A binder for this site on a PilZ domain-containing protein from Sphingomonas has a mixed surface to deal with. Prolines, alanines and other nonpolar residues lie beside acidic and basic side chains, so covering the greasy parts risks stranding a charge without a partner.

The target sequence: MSVRFQEPRLATELPAAMILDEGAPIEAALVNFSRHGFRLHVEGRYQAGETFRLEVAGWPRLVGRVIWSDKGRIGCLFDEPPSGKVFTAMCASATGFDRAAF

The starting antibody Fv: VH: EVQLVESGGVLVKPGGSLKLSCAASGFFFRRYDMSWVRQTPEKRLEWVATIERSGSKIYYTDDVKGRFTVSRDNARNNLFLQMSHLRSEDTGIYYCSRLVYITDFEFWGRGTTLTVSS VL: DIQMTQSPTSLSVSVGETVTITCRISENDKDDSAWYQQKEGKSPQLLVYADDELDDGVPSRFSGSGSGTQYSLKINSLQSEDFGNYYCQHHNNDPLTFGGGTKVEIK

Folding the sequences together gives this model.
């Protein structure tokens, strides 16, 4: 299936955390992401429109919004999509630890 | 909530040794690279060291190479800084920090104070 | 190596004023800057990363800007809780360094 209107996504399988309000971090897995959206594998049921903080090591903390939820998966948009510069750094971090800054 | 609590800072004579600890909670510690940053009495901030999440790679500022050793215990969520051959220039408040966005220090502990003086 | 100069070293200002702090680097390395706030008796806190992105929870009266060799932090309509020390950080392939700091204090 080709989806010509969707922006490219980077497949990752990165460990992630989902944080609701001020709650404890919930274990999740980041399956893929693009500049505007992402998919998580996370247990539980979530309603469309819910927001949460997404934590991925090496990333700034971002706010996600649930678009759909089904069988331990959620499709999300970034509430405020990262800039192109920040997104480029997120992609580099997702493929490995960047030692150059140290 | 992310919490970082440093401890172990005391008065030490030049040439002495000391180990600092940082207890982490509120996040999955084993997933994050961690750093030590110090603040001098003149209020300057100085990066000291960074340890990769697995503990396999450690980076030090030149001033401390050969004298300081960073380690971590991912099972107990602890970060350590072992210091030896301490100098008066090592005096300061030592913070542990969780890195965000490449090398930015988003979360800082409350700090522990080391004084190196005769 | 990259040299950084943060200015001014101190500012004496009143609540409601607009403050600009500048960090200059000796050469354009095409890397990013960050800004930190340290209130008296507290630990530093990240305010701005990637030159102009506000960290989570930072009030919109703060803004970062700049490129090349000069980066600025602006505080619009300074509030009483904004007094303290401010530090720039510029990361590159060299070791991490911080600016020398700017003390913002009440007039």

Residues are numbered sequentially along each chain, not by an antibody scheme, and binder residues are labelled VH or VL. All structures and effects here are a model's predictions, unverified by experiment. Each mutant is built on and compared with the reference, the best design so far.

## Mutant 1: CDR-H3 and CDR-L3

As a result of VH Y101F/VL D94G, predicted affinity holds. VH Y101 lies against target P60, V86 and A89. Phenylalanine keeps these contacts, reaches M90 and makes a backbone hydrogen bond with target G58, so the hydroxyl seems dispensable. VL 94 only grazes the target either way. The starting design remains the reference.

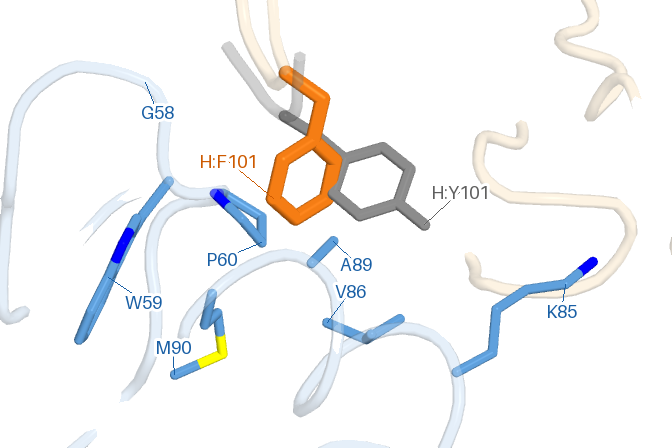
VH Y101F near target G58, P60, V86 and M90, with the old side chain gray, the new one orange and target residues blue. These views use one predicted model apiece and draw its polar contacts as dashes; some don't hold up in repeat predictions, and the text doesn't count them.

## Mutant 2: Two CDRs and the framework

The VH R31V/V100L plus VL Y49R variant is predicted to reduce affinity sharply. VH R31 normally touches target P15, hydrogen-bonds to the A16 backbone and pairs with E27, while VH V100 and VL Y49 rest on target P60. Valine cannot make arginine's polar bonds, but the model finds no reliable pose, leaving the cause open.

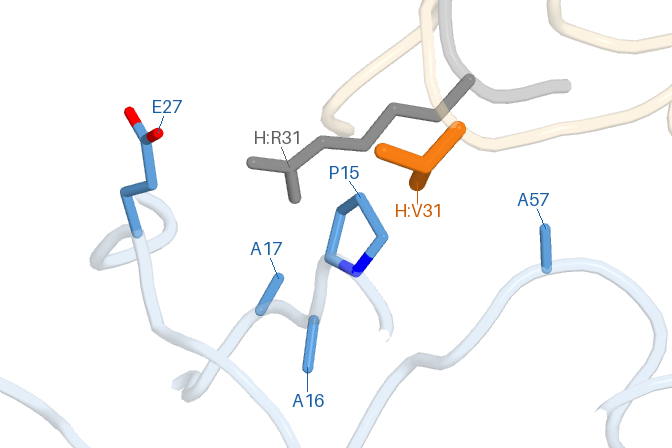
VH R31V beside target P15, A16 and E27.

## Mutant 3: CDR-H2

Compared with the reference, the binder carrying VH T50I/R53L shows a large loss of predicted affinity. VH T50 meets target F102, and VH R53 just brushes target A57. Both replacements are greasier, yet the mutant cannot be placed confidently. These modest contacts do not explain the loss.

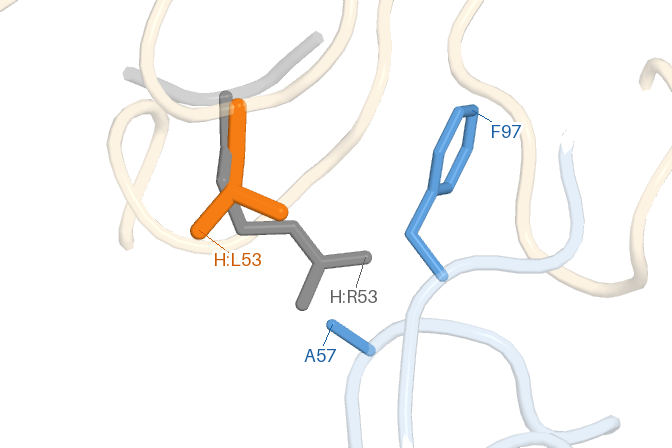
VH R53L, laid onto the reference pose, with target A57 and F97.

## Mutant 4: CDR-H3 and CDR-L3

With VH V100I/VL D94G, computed affinity stays about level. The extra carbon extends VH 100 from target P60 to W59 and R61, while VL 94 remains marginal. There seems to be room for isoleucine, but no reward.

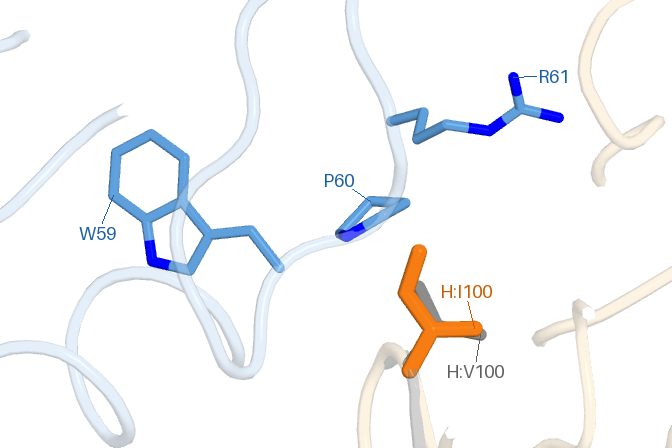
VH V100I against target W59, P60 and R61.

## Mutant 5: CDR-H1 and CDR-L3

VH Y32W/VL L96E is an affinity-neutral change in the model. Tryptophan gives up tyrosine's hydrogen bond to target E55 and spreads across E55, V56 and A57. Meanwhile, VL 96 and VH W47 both lose touch with target F102. A gain and a loss may be cancelling.

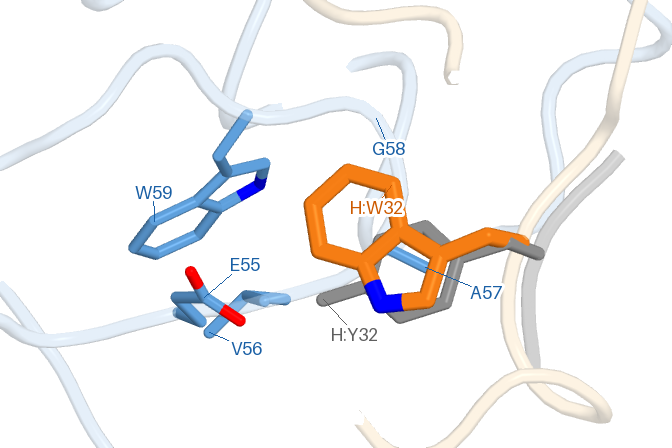
VH Y32W beside target E55, V56 and A57.

## Mutant 6: CDR-H1 and CDR-H3

Relative to the reference, VH R31E/F107Y shows a steep drop in predicted affinity. No dependable pose emerges. Glutamate would face target E27 with a like charge where a salt bridge stood, a plausible cause. The hydroxyl added to VH F107, which lies against target R61, could also contribute.

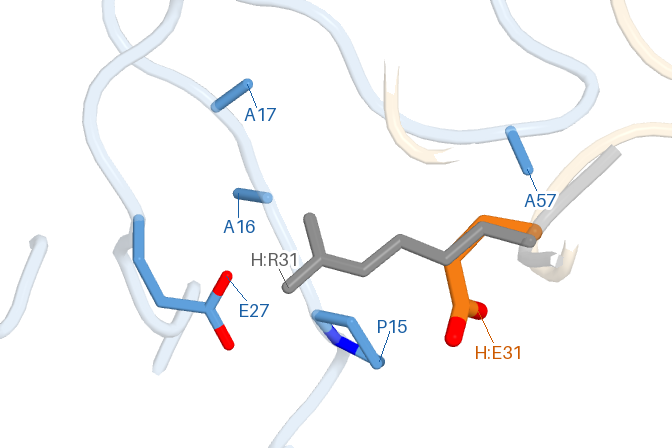
VH R31E, laid onto the reference pose, near target P15, A16 and E27.

## Mutant 7: CDR-H1 and CDR-H2

As a result of VH F28Y/Y59L, predicted affinity falls heavily. In the reference, VH F28 sits on target A17, P25, I26 and E27, and VH Y59 meets target F102. The mutant has no convincing pose. A hydroxyl may suit the largely nonpolar patch poorly, though the ring lost at VH 59 is another candidate.

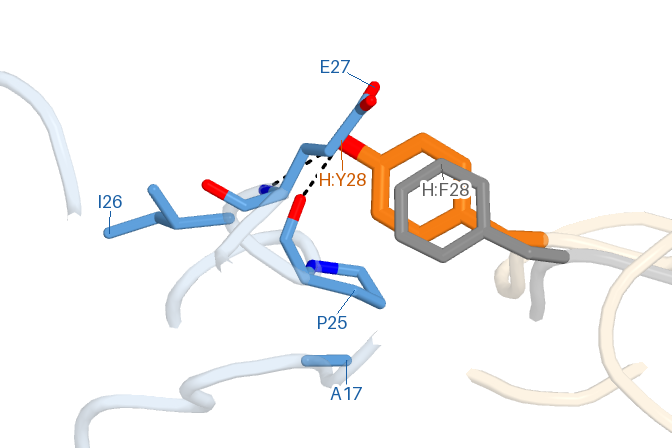
VH F28Y with target A17, P25, I26 and E27.

## Mutant 8: CDR-H1 and CDR-H3

The VH R31M/Y32W/E106D variant is predicted to be affinity-neutral. Methionine stays against target P15 and A16 without arginine's polar bonds, tryptophan again covers E55 to A57, and the shorter VH D106 still pairs with target R61. The E27 salt bridge is therefore expendable in this combination. Perhaps VH 31 mainly needs a long side chain without negative charge, which valine and glutamate do not offer.

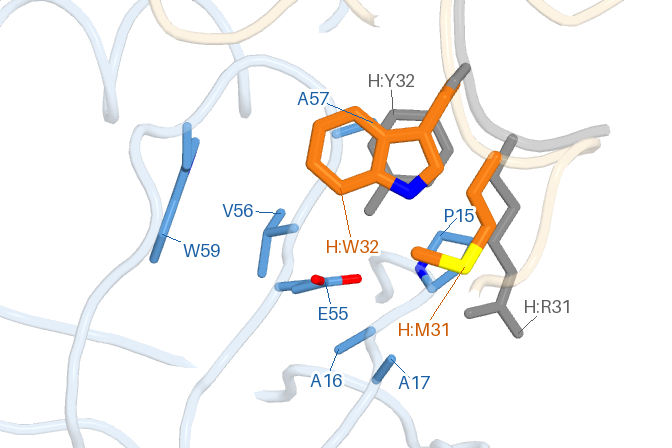
VH R31M/Y32W beside target P15, A16, E55, V56 and A57.

## Mutant 9: CDR-H1

Against the reference, VH F28Y/Y32L shows a large loss of modelled affinity. The pose is again uncertain. Leucine removes the ring next to target A57 and cannot hydrogen-bond to E55. VH F28Y has now accompanied two heavy losses, which makes it suspect without isolating it.

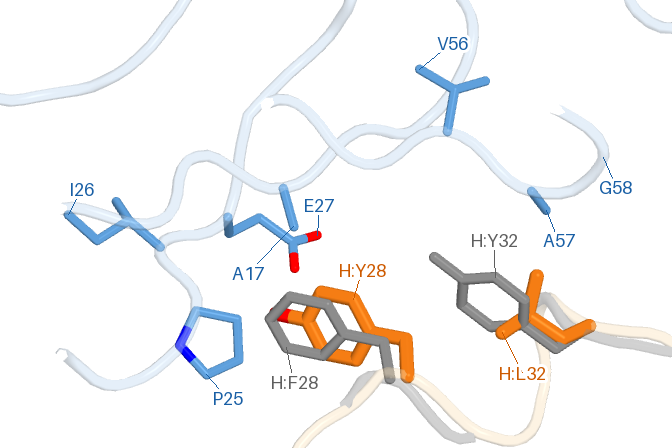
VH F28Y/Y32L, laid onto the reference pose, near target A17, P25, E27 and A57.

## Mutant 10: CDR-H1 and CDR-H3

With VH R30Y/Y32W/Y101F, predicted affinity increases substantially. VH W32 covers target E55 through G58. VH F101 makes a backbone hydrogen bond with G58 and adds W59 and M90 to its contacts, while VH V100 also reaches W59. VH Y30 makes no lasting contact, where arginine only grazed target E27.

Y32W and Y101F each appeared earlier in neutral mutants. They may cooperate by closing around the same target loop, or R30Y may help indirectly. All three mutations carry forward in the new reference.

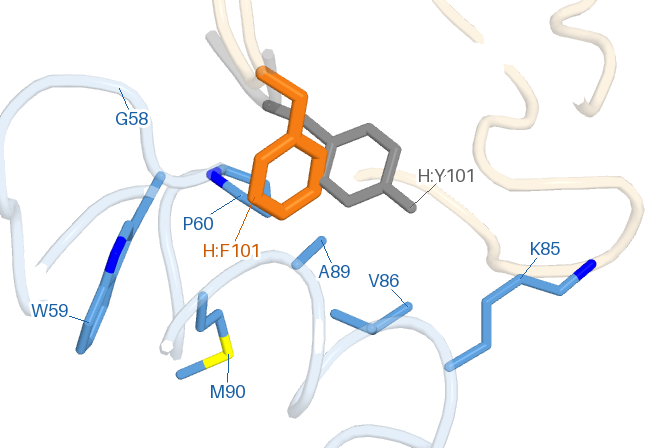
VH Y101F among target G58, W59, P60, V86, A89 and M90.

## Mutant 11: CDR-H3 and CDR-L1

VH T103Y/VL D32P is predicted to be an affinity-reducing change. VH 103 loses its contact with target F102, as do VH W47, T50 and Y59, suggesting that the bulky tyrosine displaces the target's ring. VL P32 gives up a faint contact with target K85, which pairs with VL D52.

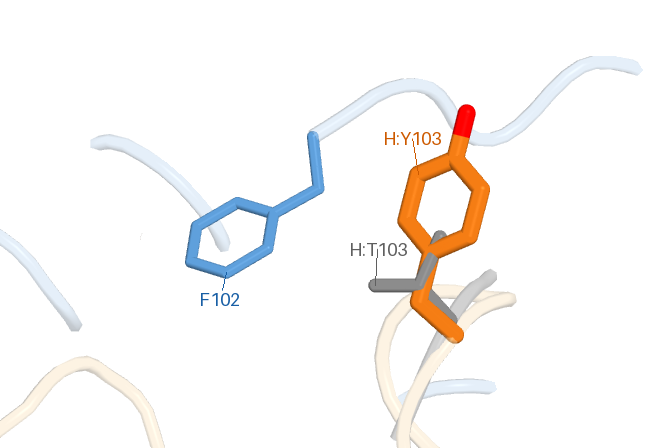
VH T103Y and target F102.

## Mutant 12: Three CDRs

Compared with the reference, the binder carrying VH F28L/R98K plus VL E53P shows a severe loss of predicted affinity. The mutations shrink the side chain on target A17 and P25, shorten the partner of E55 and remove a side-chain hydrogen bond to S83. Without a trustworthy pose, their effects cannot be separated.

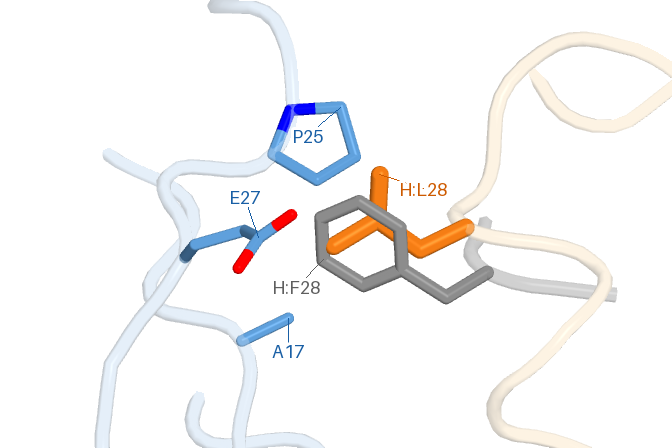
VH F28L near target A17, P25 and E27.

## Mutant 13: CDR-H2 and CDR-H3

As a result of VH Y59G/I102N, predicted affinity increases. Glycine gives up a hydrogen bond to the target R99 backbone and nearly all contact with target F102. VH 102 shifts from target R99 and F102 to D98, and VH F107 regains a contact with R61 that mutant 10 lacked. A polar amide may suit this charged tail better than isoleucine, but the contacts do not clearly explain the gain. Both mutations join the reference.

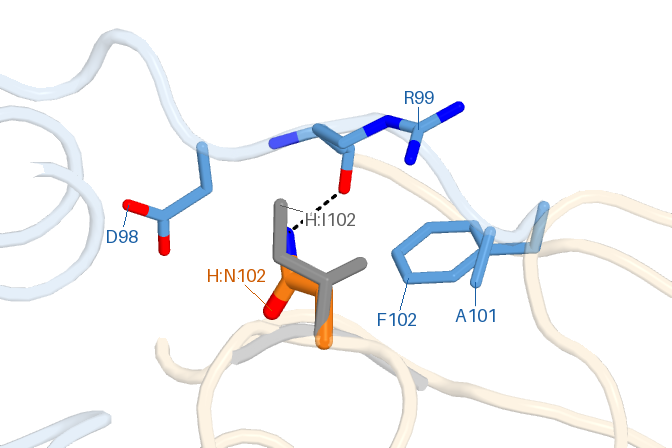
VH I102N with target D98, R99, A101 and F102.

## Mutant 14: CDR-H2, CDR-L1 and the framework

The VH G59N plus VL D32G/Y49G variant is predicted to reduce affinity greatly. VH N59 gains a hydrogen bond to the target A101 backbone and touches F102. The glycines, however, erase VL D32's salt bridge with target K85 and VL Y49's contact with P60 and V86. Those losses probably dominate.

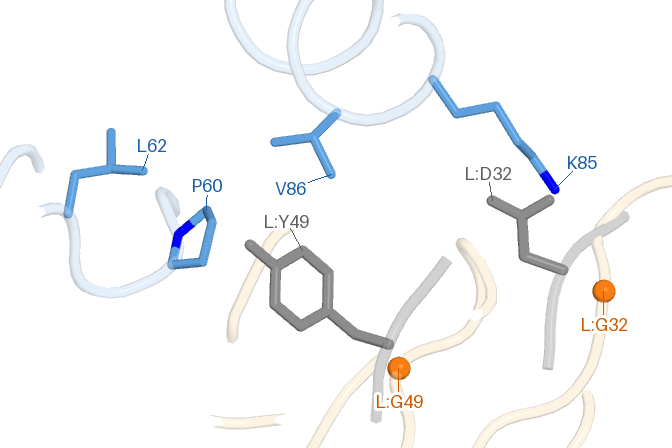
VL Y49G/D32G near target P60, K85 and V86.

## Mutant 15: CDR-H3 and the VL loops

Relative to the reference, VH N102G plus VL D56R/N92Y shows a loss of computed affinity. Reversing the charge at VL 56 trades a salt bridge with target R53 for pairings with D79 and E80. VH G102 only skims the target's tail, VL 92 stays out of contact, and the VL D32 bridge to target K85 disappears. The new pairings apparently fail to compensate.

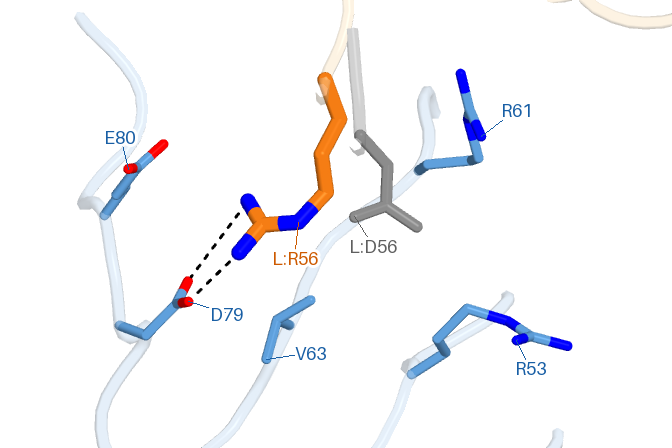
VL D56R among target R53, R61, D79 and E80.

## Mutant 16: CDR-H1, CDR-H3 and CDR-L3

With VH F28L/F107L plus VL L96V, predicted affinity decreases sharply. Smaller side chains replace those meeting the target's A17 and P25 patch, R61 and A101, and the model settles on no clear pose. Every mutant lacking VH F28 has fared this poorly, though always with other mutations present.

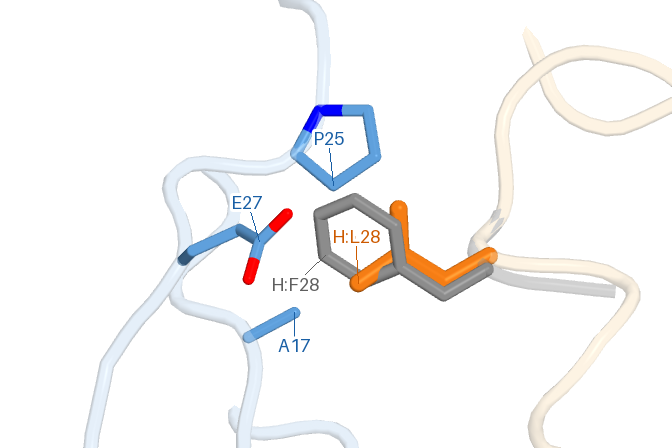
VH F28L beside target A17, P25 and E27.

## Mutant 17: VL loops and framework

VL D31E/Y49F/D56R is an affinity-reducing change in the model. VL R56 again leaves target R53 for D79, VL F49 keeps V86 but loses P60, and VL 31 remains out of contact. Target K85 loses VL D32 and gains VL D52. The shared loss with mutant 15 points toward D56R without proving it responsible.

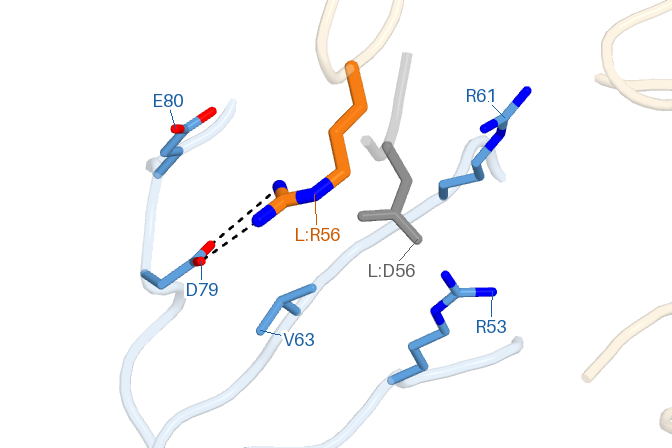
VL D56R with target R53, V63 and D79.

## Mutant 18: CDR-H1, CDR-H2 and CDR-L1

Against the reference, VH W32Y/I58T plus VL D31N shows a large loss of predicted affinity. Tyrosine restores the hydrogen bond to target E55 but no longer covers V56 or G58. VH V100 also loses target G58, and VH F101 loses W59. Since VH 58 and VL 31 make little or no contact, the likeliest reading is that tryptophan supports the fit around this loop.

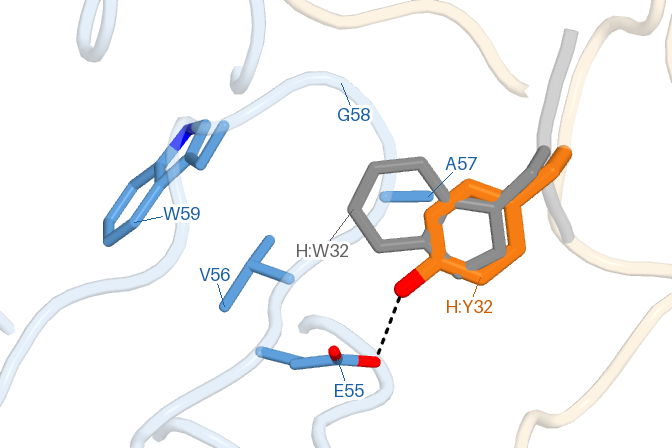
VH W32Y beside target E55, V56, A57 and G58.

## What this target wants

The best design is mutant 13, carrying VH R30Y/Y32W/Y59G/Y101F/I102N. It has a confidently modelled interface and far better predicted affinity than the start.

Its sequence: VH: EVQLVESGGVLVKPGGSLKLSCAASGFFFYRWDMSWVRQTPEKRLEWVATIERSGSKIGYTDDVKGRFTVSRDNARNNLFLQMSHLRSEDTGIYYCSRLVFNTDFEFWGRGTTLTVSS VL: DIQMTQSPTSLSVSVGETVTITCRISENDKDDSAWYQQKEGKSPQLLVYADDELDDGVPSRFSGSGSGTQYSLKINSLQSEDFGNYYCQHHNNDPLTFGGGTKVEIK

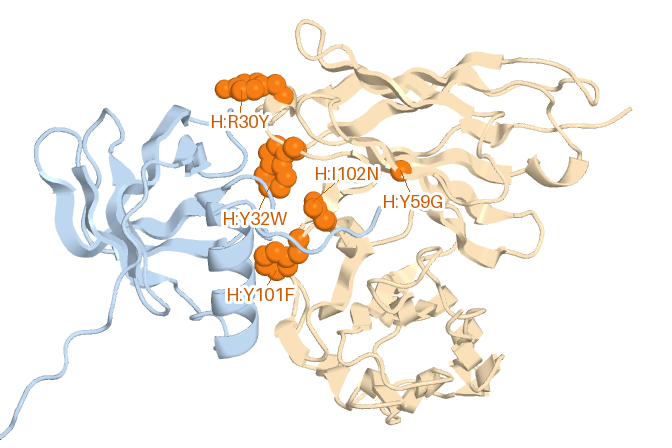
The whole final complex, with the target pale blue, the binder pale orange and side chains that differ from the start as orange spheres.

The predictions favor broad nonpolar coverage of the target loop from E55 to P60 and the adjacent helix at V86, A89 and M90. Tryptophan at VH 32 and phenylalanine at VH 101 supply it together, helped by valine at VH 100 and tyrosine at VL 49. On the A17 and P25 patch they favor phenylalanine at VH 28, with a long side chain nearby at VH 31, preferably the existing arginine.

Around this core, they favor keeping opposite charges paired: VH R98 with target E55, VL D32 and D51 with target K85, and VL D56 with target R53. At the target's tail, glycine at VH 59 combined with asparagine at VH 102 fares best.

The changes to avoid, each seen only alongside others, are replacing VH F28, putting valine or an acid at VH 31, shrinking VH 32, adding bulk at VH 103, stripping VL D32 and Y49, and reversing the charge at VL 56.